Client: The target is Planctomycete cytochrome C from Caldithrix abyssi, possibly a single domain of it.
Target sequence: MYFKIFIMLFVSILFWHCEKNITTQCEVQPTIKPTLSSIQTEVFNGYCVSCHSGAAASGNLDLSPASAYSNLVNVPSSASSLMRVLPGNSDQSYLIKRLIGADGELIMPPAGRLPQNFIEAVQQWIDEGAKNN
Starting antibody, heavy and light variable chains: VH: DVQLQESGPSLVKPSQTLSLTCSVTGDSIDDGGWSWIRKFPGNRLEYMGFVGHKDYKLYNPSLKSRISITRDTSKNQYYLDLNSVTTEDTATYYCANSSFRYWGQGTLVTVSA VL: DIVLTQSPATLSVTPGNSVSLSCRASQSIKKSLHWYQQKSHESPRLLIKYASKLASGIPSRFSGSGSGTDFTLSINSVETEDFGMYFCQQRFEIPYTFGGGTKLEIK

Backbone model:
């Protein structure tokens, strides 16, 4: 009686743990993908468009869904010699410098550094070619 | 699924222009960036430059006076023109996307009288 | 331009043994160092991204490490299909540059 109950409880605990670890729904957060559409939703819309949208966008950088790609990719930065986004090169993309606070730059957004996995998704999107995807 | 393929002459005379085409299937060249790389005899690789979105061009400074990289988005092709070639431009020429994940098979161009 | 110096120029190894290949940059490139394999009559094949990230479809016996100026590509238990040329590349600044290569050959 007790031996069978103990085995069933132990097996149930293992299945419960594995099932929760397998599904991203258990984390109750959307996963970010290294695509522009995902970055638009999770990064630009969530953290950036409050200051970076419309005709009065800070730094003439409009990160709204309709404008983000044309405002970023192969566009010279007004604040440095770098492009805003250089396809295939996140290290030479000014957007990344501002997200991580590199080379003495103040971090964007001003409220604090984005989650590391969000920054990595932007880096990977750029390094994979900065496609309009 | 993305494929790149170089085409053009295998022999070019000194002082002429070397002209190559890269044909792309499985992806659009209208966005992103699209590169040329060459490999000399003796295994030295040289990044030549790219063309990308908004027709932005990026050239290796060592080639700046002689190189032109252009594209035709209606044909999904991009091009290399290297002017005033010498025997030192003999190399295998590759096209690749800006992530360097997808490469053409390479084409040997010999510059000889 | 950033110069990448690969050593050794040639490395002879018996299949089954492990090897390490070195790439040294003339200035810090942080982690912006990538590794390629090129076999005879083939195009370069991306192995490692950003010093240590394994590219898609590359066997786990390949690994990379390093940051700043000193970088290492490691191959655990070399297989006969691994022989060929290995190149490092920096994408830290324009122009992108490559190392001179290491030839991995059978001992």
């Amino acid at each position: 009686m007790y031996f069978k109950i103990f085995i069933m409880l132990f097996v149930s605990i293992l299945f419960w743990h594995c099932e929760k670890n397998i599904t991203t729904q258990c984390e109750v957060q959307p996963t970010i993908k290294p695509t522009l559409s995902s970055i638009q939703t999770e990064v630009f819309n969530g953290y950036c468009v409050s200051c970076h949208s419309g005709a009065a966008a800070s730094g003439n950088l409009d990160l709204s869904p309709a404008s983000a790609y044309s405002n970023l990719v192969n566009v010279p930065s007004s604040a440095s010699s770098l492009m805003r986004v250089l396809p295939g090169n996140s290290d030479q993309s000014y957007l990344i410098k501002r997200l991580i606070g590199a080379d003495g730059e103040l971090i964007m957004p001003p409220a604090g550094r984005l989650p590391q996995n969000f920054i990595e998704a932007v880096q990977q999107w750029i390094d994979e070619g900065a496609k309009n995807n | 699924d993305v494929q790149l393929q170089e085409s053009g002459p295998s022999l070019v005379k000194p002082s002429q222009t070397l002209s190559l085409t890269c044909s792309v299937t499985g992806d659009s060249i209208d966005d992103g960036g699209w590169s040329w790389i060459r490999k000399f005899p003796g295994n030295r690789l040289e990044y030549m430059g790219f063309v990308g979105h908004k027709d932005y061009k990026l050239y290796n400074p060592s080639l700046k006076s002689r190189i032109s990289i252009t594209r035709d988005t209606s044909k999904n092709q991009y091009y290399l023109d290297l002017n005033s070639v010498t025997t030192e431009d003999t190399a295998t020429y590759y096209c690749a996307n800006s992530s360097f994940r997808y490469w053409g098979q390479g084409t040997l161009v010999t510059v000889s009288a | 331009d950033i110069v990448l110096t690969q050593s050794p120029a040639t490395l002879s190894v018996t299949p089954g043994n492990s090897v390490s290949l070195s790439c040294r940059a003339s200035q810090s490139i942080k982690k912006s160092l990538h590794w390629y394999q090129q076999k005879s009559h083939e195009s370069p094949r991306l192995l490692i991204k950003y010093a240590s990230k394994l590219a898609s479809g590359i066997p786990s016996r390949f690994s990379g490490s390093g940051s700043g100026t000193d970088f290492t590509l490691s191959i655990n238990s070399v297989e006969t299909e691994d022989f060929g040329m290995y190149f490092c590349q920096q994408r830290f600044e324009i122009p992108y540059t490559f190392g001179g290569g290491t030839k991995l050959e059978i001992k």
Each structure and each verdict on binding here is a computed prediction, drawn from how a modelled interface scores, and not a measurement. Residues are numbered straight along each chain.

Client: The first step makes two swaps in the heavy chain, H53F/S98A. How do they affect the favourability of binding?

Consultant: It is predicted to go up, so this pair becomes the running best. Heavy H53, in CDR-H2, lies against target Y69 and V73, and F53 covers those two plus S70. The backbone hydrogen bond from position 53 to N74 stays. In CDR-H3, A98 still rests on P87 as S98 did. A nonpolar ring probably suits Y69 and V73, though the two swaps share the credit.

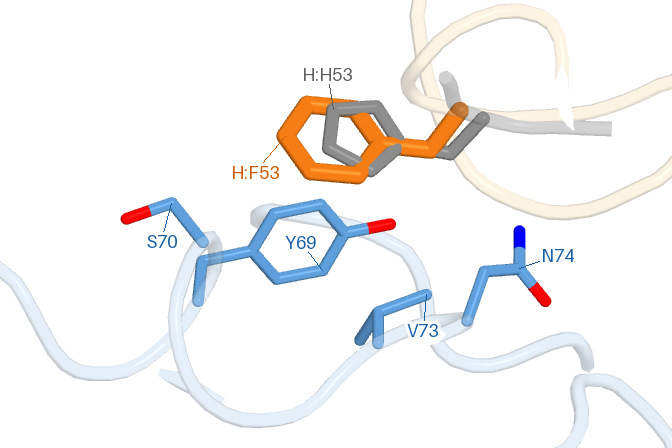
Heavy H53F beside target Y69, S70, V73 and N74, with the old side chain in gray, the new one in orange and the target in blue. Dashes in these pictures mark polar contacts in a single prediction; the text follows the consensus of the predictions, so the two can differ.

Client: Now heavy S28G/G32L, both in CDR-H1. Would you expect them to destabilise the complex?

Consultant: Yes, the complex is predicted to be strongly destabilised, and the running best stays. S28 and G32 each offer a backbone hydrogen bond, to target K131 and Y69 respectively. With the swaps, the model finds no dependable placement for either residue. Leucine's bulk may not fit where glycine had no side chain, but the step can't separate the two.

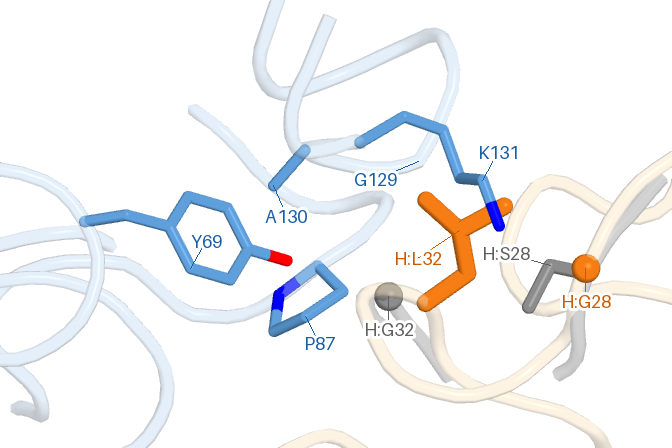
Heavy G32L and S28G laid onto the earlier design's pose, near target Y69, P87, G129, A130 and K131.

Client: Is complex formation favoured or disfavoured by heavy D31W/K54S?

Consultant: Strongly disfavoured, by prediction, so the running best is kept. D31 in CDR-H1 touches target Y69, K131 and N132, forms a salt bridge with K131 and hydrogen-bonds to the backbone of N132. K54 in CDR-H2 reaches S70. Neither replacement is placed reliably. Tryptophan has no charge to offer K131, which is a likely part of the problem.

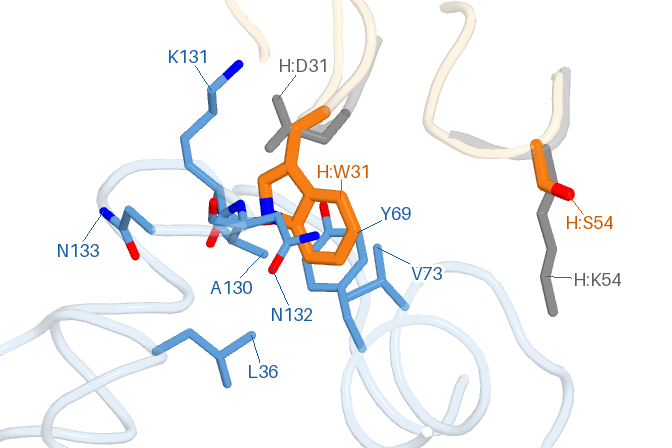
Heavy D31W and K54S laid onto the earlier design's pose, near target L36, Y69, V73, A130, K131, N132 and N133.

Client: Does heavy D31M/A98T weaken or strengthen the grip on the target?

Consultant: It is predicted to weaken it greatly, and the running best is unchanged. D31 again gives up its salt bridge with K131, this time to an uncharged methionine. A98, which sits on target P87, becomes a more polar threonine. The model is unsure of both new side chains. The missing negative charge is the simplest suspect, though A98T may contribute.

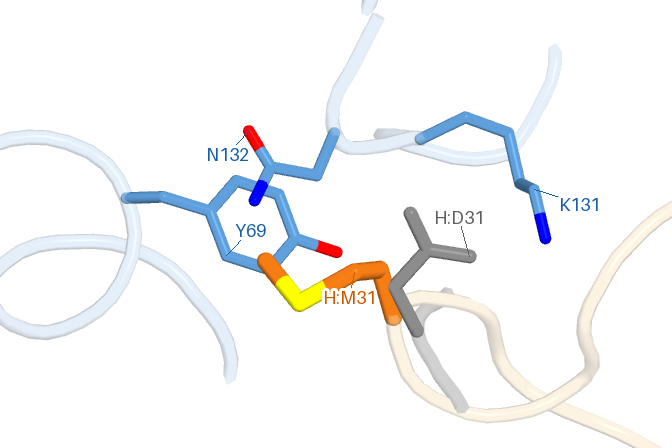
Heavy D31M laid onto the earlier design's pose, near target Y69, K131 and N132.

Client: What do heavy D27Y/Y56D do to the favourability of binding?

Consultant: It is predicted to drop sharply, and the running best stands. D27 in CDR-H1 makes a salt bridge with target K131, which tyrosine cannot do. Y56 in CDR-H2 lies over N74 and M83, where aspartate would put a charge beside a nonpolar methionine. Neither new residue has a trustworthy position. Either swap could be to blame.

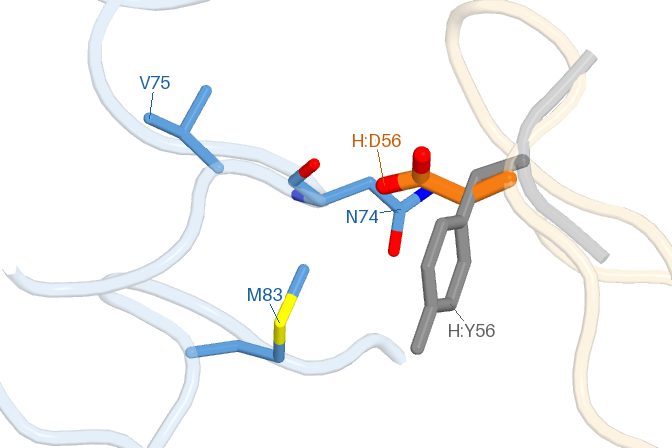
Heavy Y56D laid onto the earlier design's pose, near target N74, V75 and M83.

Client: Heavy D27S/G32A is a gentler pair. Would you expect it to destabilise the complex?

Consultant: Yes, by a wide margin in the prediction, so the running best holds. Serine is small and polar but uncharged, so the salt bridge from D27 to target K131 has no replacement. A32 adds only a methyl group where G32's backbone bonds to Y69. Both residues lose a clear placement, and the lost charge is a plausible cause.

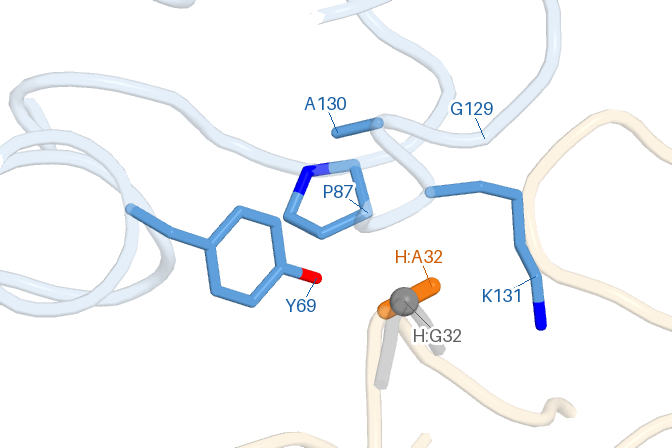
Heavy G32A near target Y69, P87, G129, A130 and K131.

Client: The next step pairs heavy S99Q with light Y96R. Is complex formation favoured or disfavoured?

Consultant: Strongly disfavoured, the prediction says, and the running best remains. Heavy S99 in CDR-H3 sits against target E128, while light Y96 in CDR-L3 hydrogen-bonds to N89. The model places neither Q99 nor R96 with any certainty. Both replacements are long and flexible, which may suit these spots poorly.

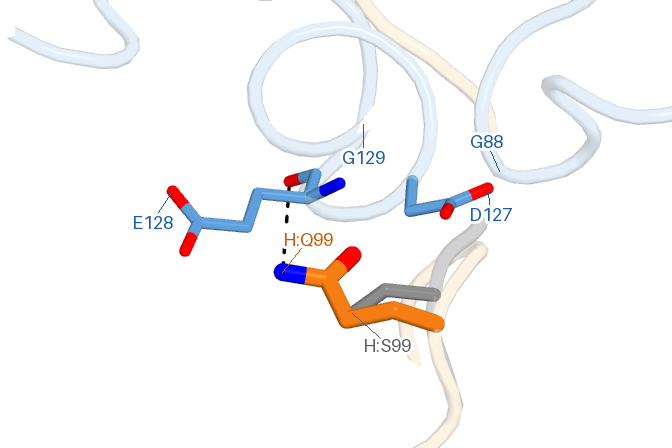
Heavy S99Q near target G88, D127, E128 and G129.

Client: Does heavy S99T/light F92Y weaken or strengthen the grip?

Consultant: It is predicted to weaken it badly, so the running best stays put. Yet T99 still touches target E128, and light Y92 keeps the backbone hydrogen bond to Q92 that F92 made. The visible losses are nearby: light Y50 no longer touches D91, and light R91 drops its bond to the backbone of G88. Those changes hardly account for so large a fall.

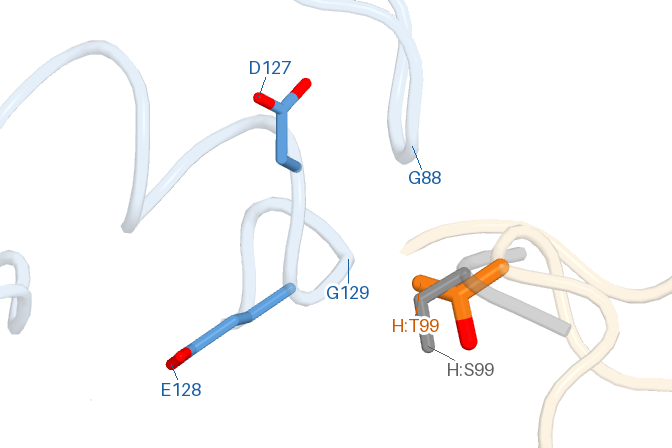
Heavy S99T near target G88, D127, E128 and G129.

Client: How do heavy F53L/S99H affect the favourability of binding?

Consultant: It goes down steeply in the prediction, and the running best is retained. F53 covers target Y69, S70 and V73, while S99 sits on E128. Leucine is nonpolar too, but it has no aromatic ring, and histidine is much larger than serine. Neither has a dependable pose. Losing the ring may matter, but S99H clouds the reading.

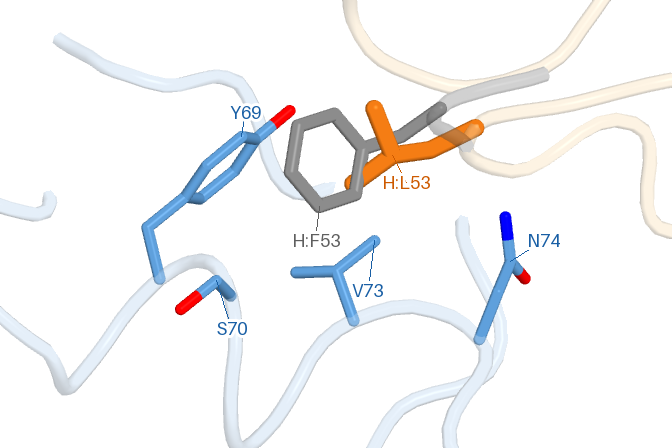
Heavy F53L near target Y69, S70, V73 and N74.

Client: Take heavy K54N with light R91S. Would you expect this pair to destabilise the complex?

Consultant: No, the complex is predicted to be more stable, and the pair joins the running best. That comes despite fewer contacts. Heavy K54 gives up its hydrogen bond to the backbone of target S70, and N54 finds no lasting partner. Light S91 loses the side-chain bond to the backbone of G88 but keeps its own backbone bond to N89. The contacts don't explain the gain, though they suggest that neither long side chain is essential.

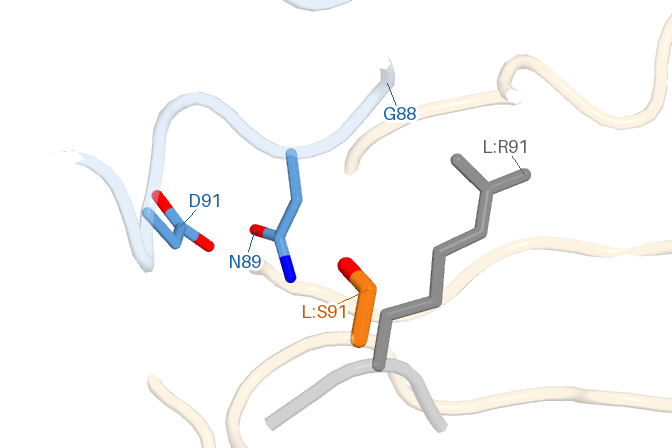
Light R91S near target G88, N89 and D91.

Client: Is complex formation favoured or disfavoured by light S32K/Y96N?

Consultant: Disfavoured, by prediction, though less severely than in the big failures, and the running best stays. K32 in CDR-L1 gains salt bridges with target D91 and D127 and a hydrogen bond to S90. Against that, N96 only grazes N89, where Y96 had both a hydrogen bond and broad contact. Light S91 also loses its backbone bond to N89. The new charge pairs apparently don't repay the loss of the larger tyrosine.

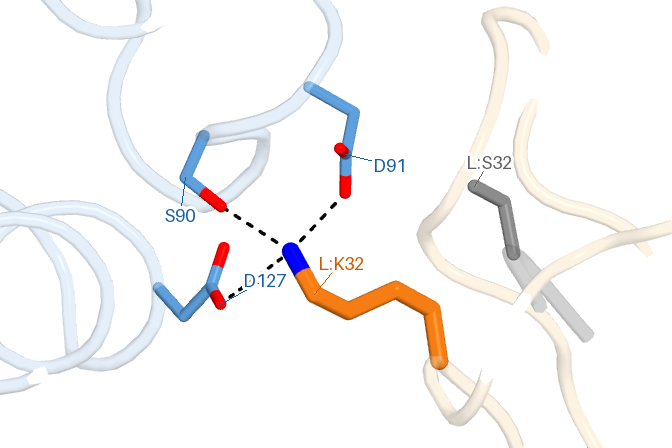
Light S32K near target S90, D91 and D127.

Client: Does heavy Y56F/L58M weaken or strengthen the grip?

Consultant: Neither: the predicted grip is essentially unchanged, so the running best is not replaced. F56 covers target N74 and M83 just as Y56 did, and M58 gains firmer contact with L86. Light Y50 loses a hydrogen bond to S90. Tyrosine's hydroxyl seems dispensable at 56, unless L58M is hiding a cost.

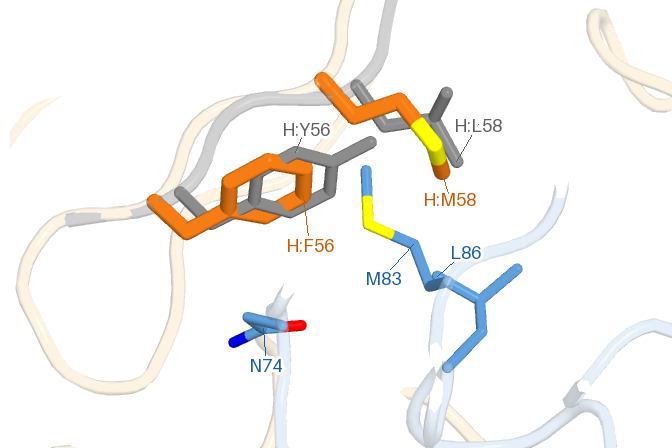
Heavy Y56F and L58M near target N74, M83 and L86.

Client: And the favourability of binding with heavy F53Y/S99F?

Consultant: It is predicted to fall a long way, leaving the running best as it was. Y53 keeps every contact of F53: target Y69, S70, V73 and the backbone bond to N74. F99 behaves differently, leaving E128 for G88 and D127. The bulk of phenylalanine at 99 is therefore the likelier fault, though a cost from Y53 can't be excluded.

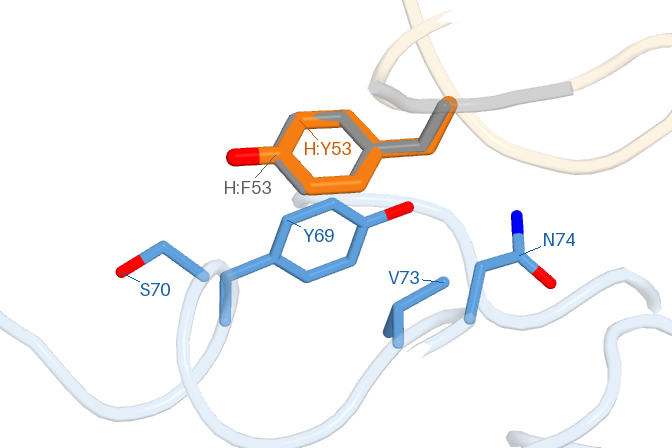
Heavy F53Y near target Y69, S70, V73 and N74.

Client: Would you expect heavy D31Y/light Y96R to destabilise the complex?

Consultant: Yes, heavily, according to the prediction, and the running best is untouched. Y31 cannot replace the salt bridge from D31 to target K131, and R96 takes the place of the tyrosine that bonds to N89. Neither is confidently positioned. The lost charge at 31 is a reasonable suspect, but the light-chain swap may share the blame.

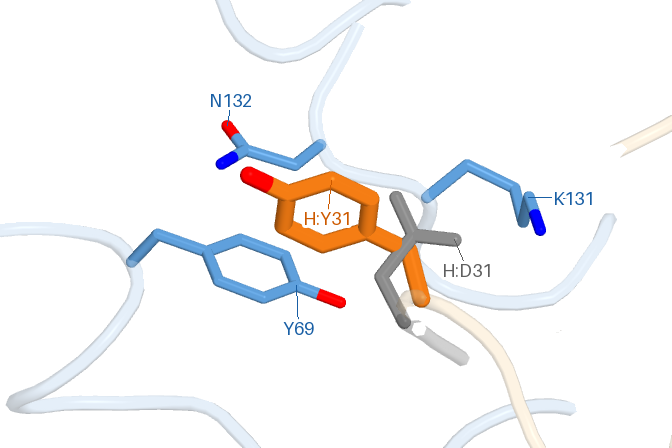
Heavy D31Y laid onto the earlier design's pose, near target Y69, K131 and N132.

Client: Is complex formation favoured or disfavoured by heavy D31Q/F53T?

Consultant: Strongly disfavoured in the prediction, so the running best carries on. Here the new contacts can be read. Q31 still touches target K131 and bonds to the backbone of N132, but the salt bridge is gone. T53 keeps Y69 and the backbone bond to N74 while losing S70 and V73. Lost charge and lost nonpolar surface both fit the result.

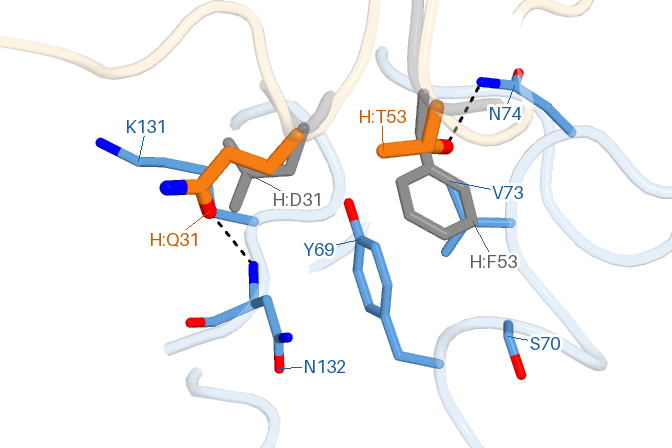
Heavy F53T and D31Q near target Y69, S70, V73, N74, K131 and N132.

Client: Y56F returns, now with G33A, both heavy. Does the pair weaken or strengthen the grip?

Consultant: It is predicted to strengthen it, and the pair enters the running best. G33 in CDR-H1 only brushes target P87 and G129, whereas A33 sits firmly on P87. F56 keeps N74 and M83. Heavy F50 also reaches N74, and the backbone of G32 bonds to it. A small nonpolar side chain probably suits the proline. Y56F made no clear difference beside L58M, which hints at G33A without proving it.

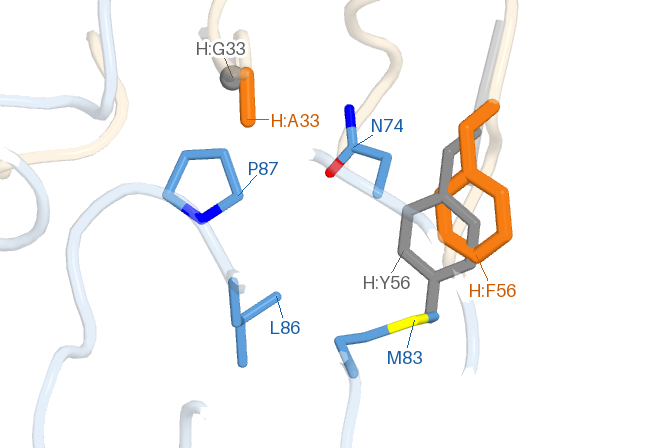
Heavy Y56F and G33A near target N74, M83, L86 and P87.

Client: How does heavy G52S/light S32Y affect the favourability of binding?

Consultant: It goes down sharply, by prediction, and the running best stays. Heavy G52 in CDR-H2 lightly meets target N74, and light S32 hydrogen-bonds to D91. The model settles on no clear position for either replacement. Both add size in places held by small residues, which may be the trouble.

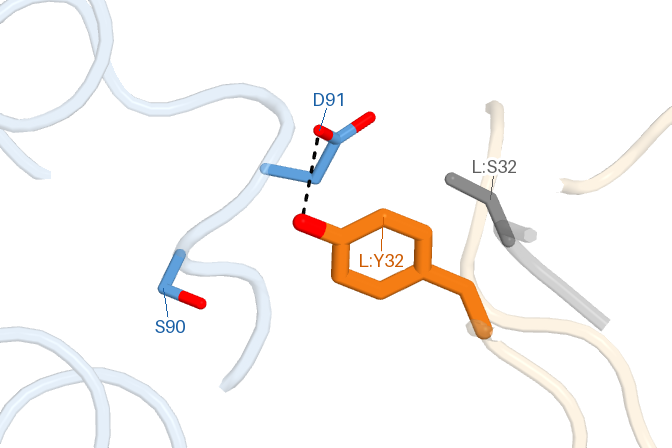
Light S32Y near target S90 and D91.

Client: That was the last step. Which design comes out best?

Consultant: The running best after heavy G33A/Y56F. It carries heavy G33A, H53F, K54N, Y56F and S98A with light R91S, and is predicted to bind far better than the start.
Final design, heavy and light variable chains: VH: DVQLQESGPSLVKPSQTLSLTCSVTGDSIDDGAWSWIRKFPGNRLEYMGFVGFNDFKLYNPSLKSRISITRDTSKNQYYLDLNSVTTEDTATYYCANASFRYWGQGTLVTVSA VL: DIVLTQSPATLSVTPGNSVSLSCRASQSIKKSLHWYQQKSHESPRLLIKYASKLASGIPSRFSGSGSGTDFTLSINSVETEDFGMYFCQQSFEIPYTFGGGTKLEIK

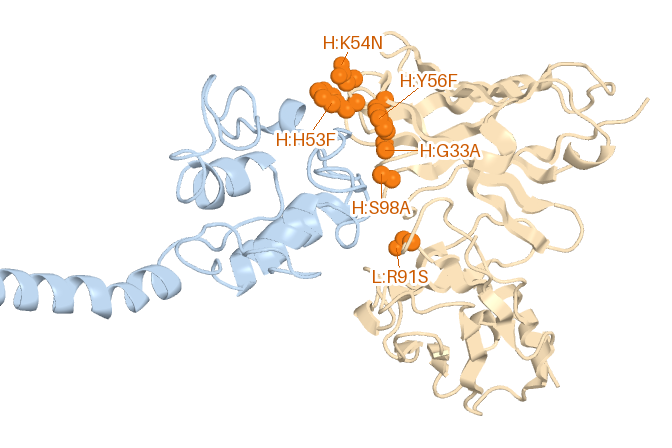
The whole final complex, target in pale blue and binder in pale orange, with the side chains that differ from the start as orange spheres.

Client: So what does this target want from a binder?

Consultant: The predictions favor negative charge facing target K131, from heavy D27 and D31. Every swap at either position did far worse, though always alongside another. Around Y69, S70 and V73 they favor a phenylalanine at heavy 53; leucine and threonine failed in pairs, and tyrosine remains unsettled. An aromatic ring at heavy 56 suits N74 and M83, with or without the hydroxyl, while aspartate there is a risk. Small nonpolar residues at heavy 33 and 98 suit P87.

Heavy G32 and S99 are best left small and unchanged, since every pair that altered them fell far. On the light chain, keep Y96 for N89 and S32 for D91; added positive charge at either position came with a loss. Long side chains at heavy 54 and light 91 look unnecessary. Most swaps were tested in pairs, so these are leanings, not isolated effects.